Biochemist: The target is a RelE/ParE family toxin from a type II toxin-antitoxin system of Endozoicomonas, possibly just one domain of it. The binder is a nanobody, and both chains are numbered sequentially.

The target sequence: MIEWSSAALEQLEAHCEFIDNHVEGIASEDVVVEIVDTIASLERFPKMGRRIKNNIYKLTAVSSRYIIHYTIGNTVRIEGIYHYRQNRDRP

The starting nanobody: EVQLVESGGGLVQPGGSLRLSCAASGGNFRRGLVGWFRQAPGKEREFVAAILGIVGPRAYADSVKGRFTISADNSKNTAYLQMNSLKPEDTAVYYCAKRRSGSSIDWGQGTLVTVSS

Predicted structure:
Amino acid sequence: MIEWSSAALEQLEAHCEFIDNHVEGIASEDVVVEIVDTIASLERFPKMGRRIKNNIYKLTAVSSRYIIHYTIGNTVRIEGIYHYRQNRDRP
Amino acid sequence: EVQLVESGGGLVQPGGSLRLSCAASGGNFRRGLVGWFRQAPGKEREFVAAILGIVGPRAYADSVKGRFTISADNSKNTAYLQMNSLKPEDTAVYYCAKRRSGSSIDWGQGTLVTVSS
Repeated sequence: MIEWSSAALEQLEAHCEFIDNHVEGIASEDVVVEIVDTIASLERFPKMGRRIKNNIYKLTAVSSRYIIHYTIGNTVRIEGIYHYRQNRDRP
Repeated sequence: EVQLVESGGGLVQPGGSLRLSCAASGGNFRRGLVGWFRQAPGKEREFVAAILGIVGPRAYADSVKGRFTISADNSKNTAYLQMNSLKPEDTAVYYCAKRRSGSSIDWGQGTLVTVSS
């Protein structure tokens, strides 16, 4: 089972808002579908992502270029959603 | 601006179920983040559950996982919180919230849930 932290859900919403307001030709709903589909494989293969630190892993939604941070415990928990091409103003 | 009205609160015995509704006007739940928060007497408001749009992912507080389910029905402009296996610790005023553009949040007025024998 895949769980979402509230922080990750807030981040995903912020990305959707940015896409809807600033990016032509992309529906934010399609990005959400790709991210959810990418995450679905983690139920069978939780370690398919790359380990960052401790029990924190990352996985990439390649087409939309989002990076998914997750942890492995009793379940897989999505901890954060970040854009691969984050501009240099982002800390 | 979205106006939110909660309903469905009431008195219920431990182990019982309630379904809360949050009706929206001036907007909808098709896009954006909508959620439920609660505040018990003498405590700070705490997160309960959220859903992104209609088909998006859901998040739950650890204290309600497996017992509560958030959903939304765009045709009725309504979000729901199904609460099962209620405990006295779930007694609180429950608030519906929707994130408005930027960091602003629209809040409902709240609906009281009391879980008591």

Where is the site?

Structural biologist: Mostly on helices. The target offers hydrophobic L9, L12, C16, V32, V33 and V36 among acidic E10, E13, E17, D20 and E29, with W4 on a strand. Nothing here comes from an assay: the structures and all effects on binding are model predictions.

Biochemist: The first trial is R58T, in the binder's CDR2. R58 only grazes the target's W4 and L9. What happens?

Structural biologist: The replacement is predicted to be neutral. T58 grazes the same residues, while packing on L9 shifts from the binder's L52 to its A59. Neither side chain seems to contribute much, and the starting design remains the running best.

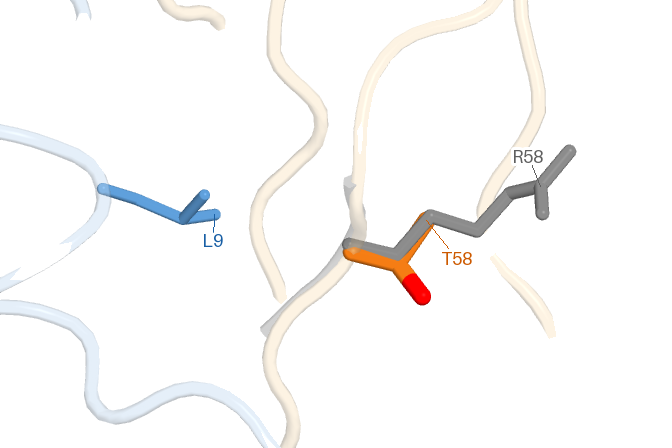
R58T beside the target's L9, with the old side chain in gray, the new one in orange and target residues in blue. These views use one predicted model apiece and draw its polar contacts as dashes; the discussion ignores those that don't recur across predictions.

Biochemist: What about L52F, also in CDR2? L52 rests against the target's L9, L12 and E13.

Structural biologist: It ranks lower and is dropped. The model cannot place this variant with confidence, so there are no contacts to interpret. The ring may be hard to accommodate in these surroundings.

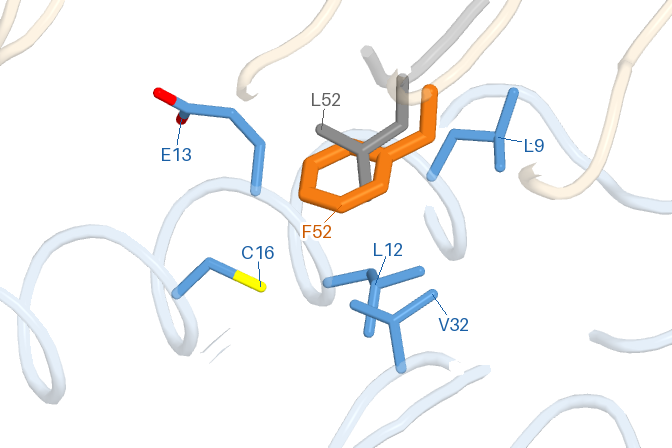
L52F with the target's L9, L12, E13, C16 and V32.

Biochemist: Next come R31K and G32S in CDR1, together with G56S in CDR2. R31 forms salt bridges with the target's D20 and E29, while G32 brushes E13 and G56 brushes V32.

Structural biologist: The combination ranks higher and becomes the running best. K31 keeps the bridge to D20 but not to E29, and neither serine has a lasting target contact. The binder's I54 now packs on E29 and V32, and its V55 on V32, while L52 leaves L9 and P57 leaves L12. Serine is less flexible than glycine, so the loops may have settled differently, but no single replacement can take the credit.

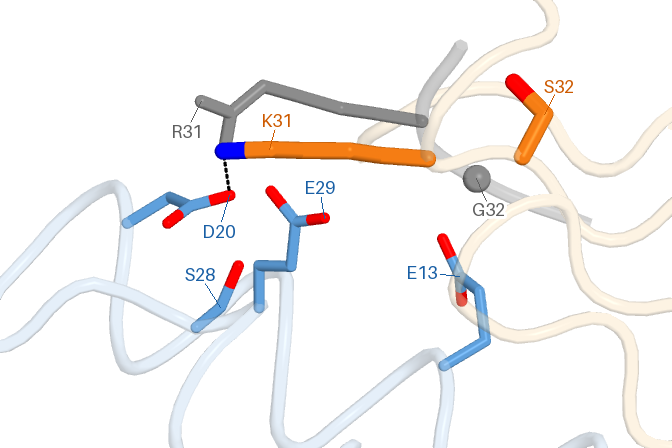
R31K and G32S with the target's E13, D20, S28 and E29.

Biochemist: In CDR3, G102 makes a backbone hydrogen bond to the target's E17. How does G102Y fare?

Structural biologist: It is predicted to be harmless, without improving on the running best, so it is not kept. Y102 lies against the target's A14 and hydrogen bonds to its backbone. However, the binder's S101 loses its hydrogen bond to E17, and V55 comes away from V32 and V33. Gains and losses may cancel.

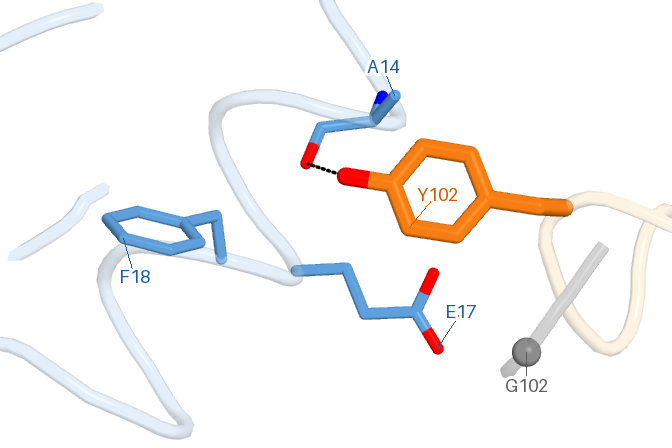
G102Y with the target's A14, E17 and F18, the old binder laid onto the new pose.

Biochemist: And G102R, replacing that same glycine next to E17?

Structural biologist: The ranking is again about level, and glycine stays. Despite their opposite charges, R102 hardly reaches E17. The binder's L33 gains a backbone hydrogen bond to E13, while S101 loses its bond to E17. Position 102 seems to tolerate large side chains without profiting from them.

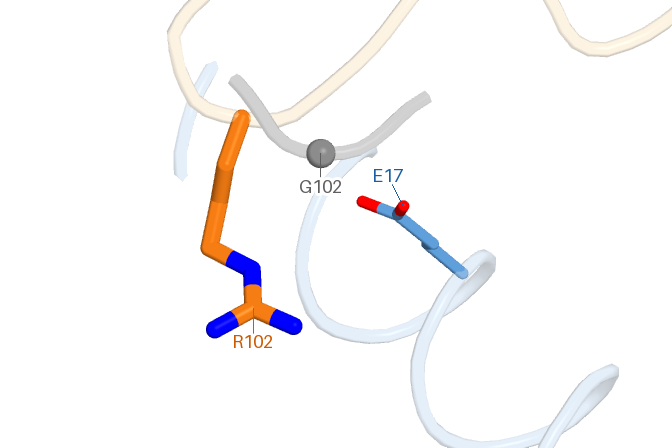
G102R with the target's E17.

Biochemist: Now L52F is tried on the running best, which carries K31, S32 and S56. Here L52 contacts the target's L12 and E13.

Structural biologist: This time it is expected to help, and it is carried forward. F52 keeps both contacts and extends to C16 and V32. The binder's K31 gains a hydrogen bond to S28, though V55 loses its packing on V32 and V33. The ring plausibly fills the hydrophobic space between the target's helices better than leucine. Since the same replacement ranked lower in the starting design, the three intervening changes may have made room for it.

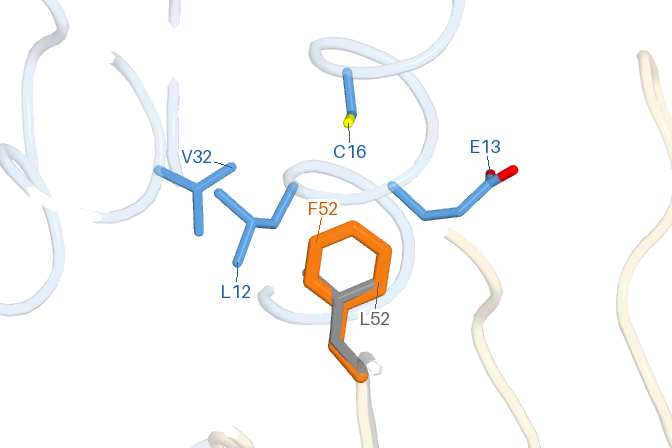
L52F with the target's L12, E13, C16 and V32.

Biochemist: With F52 lying across the target's L12, E13, C16 and V32, what does F52P do?

Structural biologist: That variant is far less likely to bind, by the model, and is discarded. No reliable pose emerges. Proline is probably too short to cover that surface, and its constrained backbone could distort CDR2.

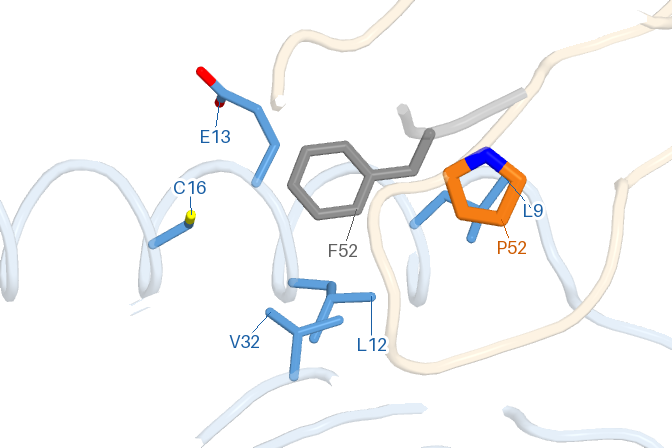
F52P laid onto the earlier design's pose, with the target's L9, L12, E13, C16 and V32.

Biochemist: Then A59F in CDR2, where the alanine sits against the target's W4 and L9?

Structural biologist: It is predicted to be strongly deleterious, so A59 stays. The placement of the binder becomes uncertain. My inference is that a methyl group suits the available space and a phenyl ring crowds it.

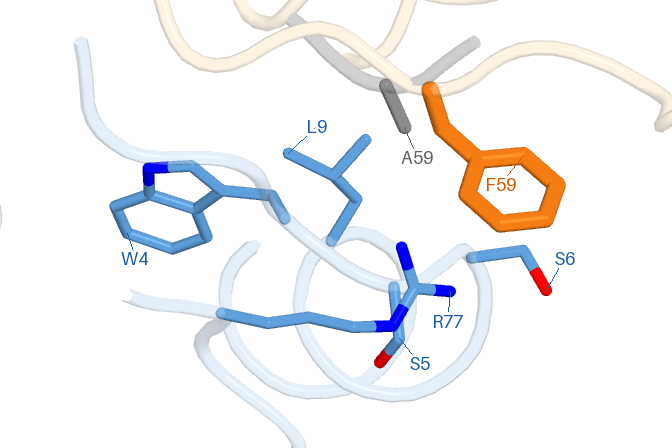
A59F with the target's W4, S5, S6, L9 and R77.

Biochemist: F52E puts an acid in place of the ring that contacts the target's L12, E13, C16 and V32. What is the outcome?

Structural biologist: It ranks far lower, and the running best keeps F52. The model settles on no trustworthy arrangement. Glutamate would probably bury a charge against hydrophobic residues, close to the like charge of E13.

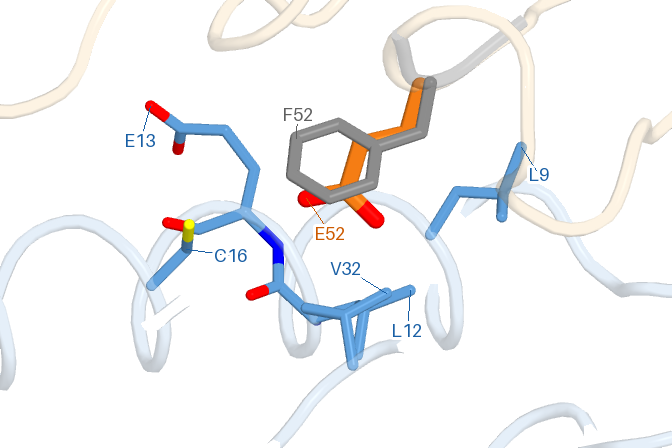
F52E laid onto the earlier design's pose, with the target's L9, L12, E13, C16 and V32.

Biochemist: What about V55G in CDR2? At this stage V55 packs on the target's V36.

Structural biologist: The replacement is predicted to be beneficial and joins the running best. G55 makes only a glancing contact with V36, so the contacts do not explain the gain. Glycine may let the loop turn with less strain.

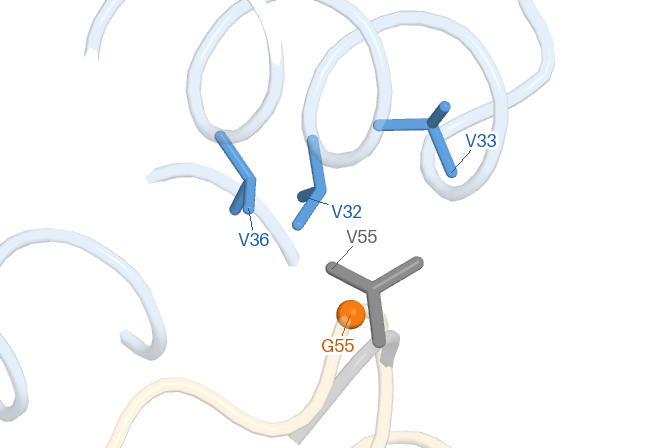
V55G with the target's V32, V33 and V36.

Biochemist: The next trial combines I54Y in CDR2 with R99H and R100H in CDR3. I54 packs on the target's E29 and V32, R99 forms a salt bridge with E13, and R100 just skims E13.

Structural biologist: Together they are expected to hurt badly, and none is kept. Y54 holds the old contacts and adds V33. H99 packs on E13 and hydrogen bonds to it, H100 has no consistent contact, and the binder's K31 no longer packs on C16. Histidine is mostly uncharged at neutral pH, so losing the salt bridge and positive charge near an acidic surface is a plausible cause. The tyrosine could also be responsible, since the effects are not separated.

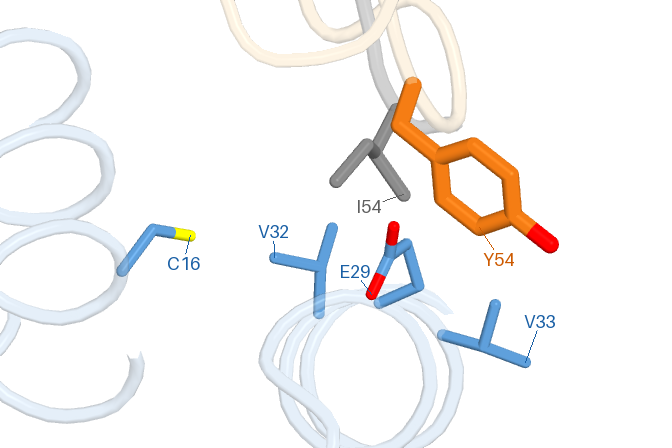
I54Y with the target's C16, E29, V32 and V33.

Biochemist: In CDR1, L33 lies against the target's L9, E10 and E13. How does L33G do?

Structural biologist: It is predicted to be very harmful, and L33 is retained. The model gives no dependable pose. Glycine removes a side chain that covers L9 and probably the nonpolar stems of both glutamates, which would leave a gap in the interface.

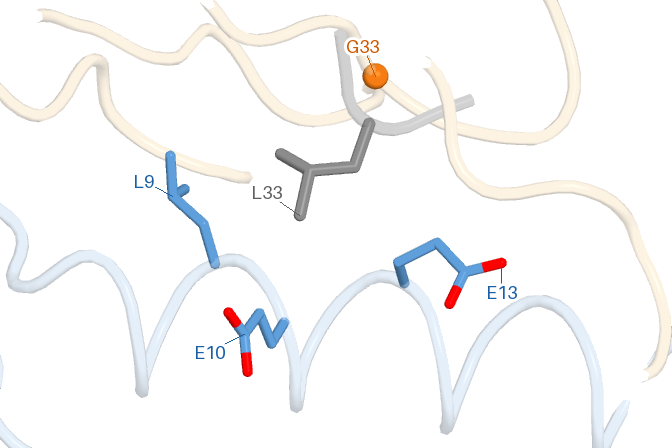
L33G laid onto the earlier design's pose, with the target's L9, E10 and E13.

Biochemist: And A59M, a flexible side chain where alanine meets the target's W4 and L9?

Structural biologist: By the model, this variant is much less likely to bind, so alanine stays. M59 packs on S6 and L9 but no longer on W4. The binder's framework residue F47 loses S6, although L33 gains a backbone hydrogen bond to E13. Methionine seems to intrude on the space F47 used. Taken with A59F, this suggests the position has little room.

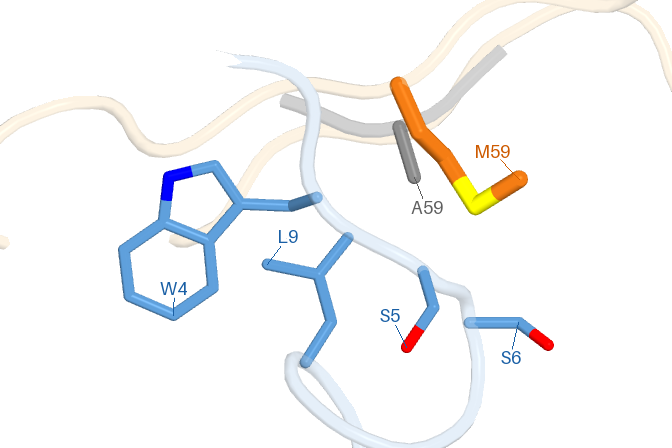
A59M with the target's W4, S5, S6 and L9.

Biochemist: L33I swaps the leucine on the target's L9, E10 and E13 for its isomer. What follows?

Structural biologist: It ranks lower and is set aside. I33 touches the same residues, and the binder's R58 gains a backbone-to-backbone hydrogen bond with W4, but A59 loses its packing on W4. Branching closer to the backbone may shift the fit. With L33G, this suggests that both bulk and shape matter here.

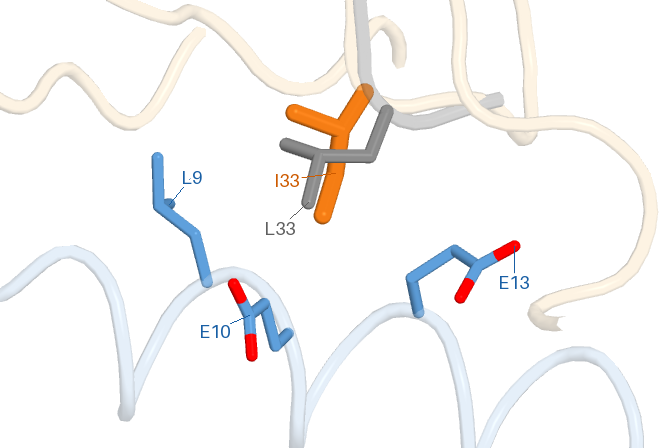
L33I with the target's L9, E10 and E13.

Biochemist: What about I54T alone? The isoleucine contacts the target's E29 and V32.

Structural biologist: A large drop in rank keeps it out of the running best. T54 holds on to V32 but loses E29, and the binder's K31 loses its packing on C16. Threonine is smaller and more polar, so it probably covers this patch less well.

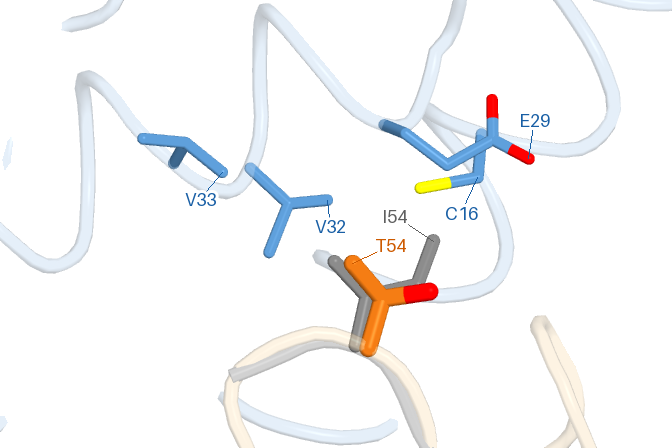
I54T with the target's C16, E29, V32 and V33.

Biochemist: And S101D in CDR3, where the serine now rests against the target's E17?

Structural biologist: It is predicted to be neutral and is not adopted. D101 brings a negative charge close to E17 with no evident penalty. Perhaps solvent screens the repulsion at this edge of the interface.

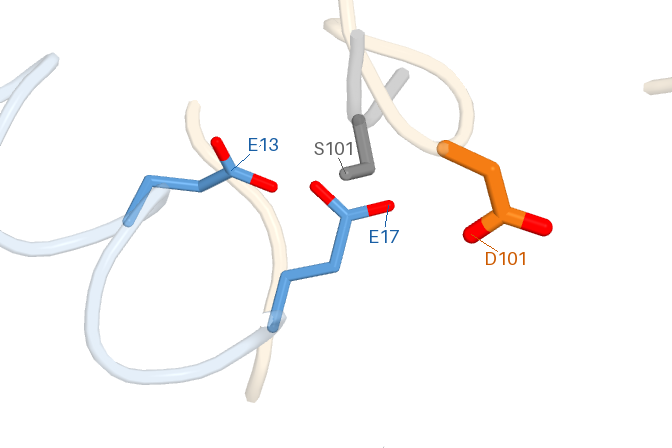
S101D with the target's E13 and E17.

Biochemist: Which design is best overall?

Structural biologist: The one carrying R31K, G32S, L52F, V55G and G56S. It ranks far higher than the start, and its interface is predicted with confidence.

Its sequence: EVQLVESGGGLVQPGGSLRLSCAASGGNFRKSLVGWFRQAPGKEREFVAAIFGIGSPRAYADSVKGRFTISADNSKNTAYLQMNSLKPEDTAVYYCAKRRSGSSIDWGQGTLVTVSS

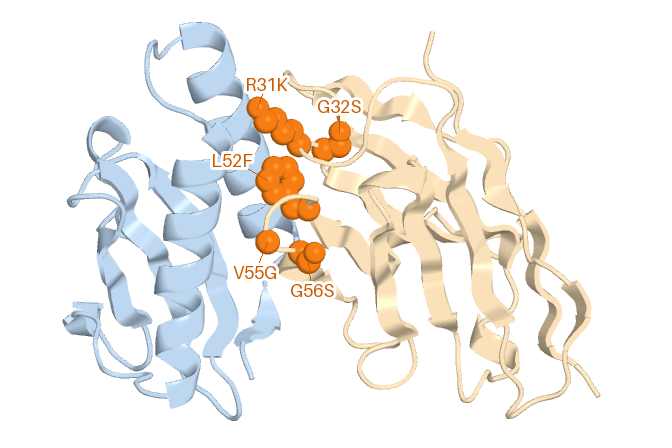
The whole final complex, with the target in pale blue, the binder in pale orange and side chains that differ from the start as orange spheres.

Biochemist: So what does this target want from a binder?

Structural biologist: The predictions favor a closely fitted hydrophobic core. That means leucine at binder position 33 over the target's L9, E10 and E13, isoleucine at 54 against E29 and V32, and phenylalanine at 52 across L12, E13, C16 and V32, provided the surrounding loops suit it. A small alanine at 59 joins P57 against W4 and L9, and glycine is preferred to valine at 55.

Around that core, the favored design meets the target's acids with positive side chains: R30 with E29, K31 with D20, R99 with E13 and K65 with E3, though no trial tests these pairs singly. Binder positions 58, 101 and 102 tolerate the replacements tried. The predictions argue against bulk at 59, proline or an acid at 52, threonine at 54, and shrinking or reshaping the leucine at 33.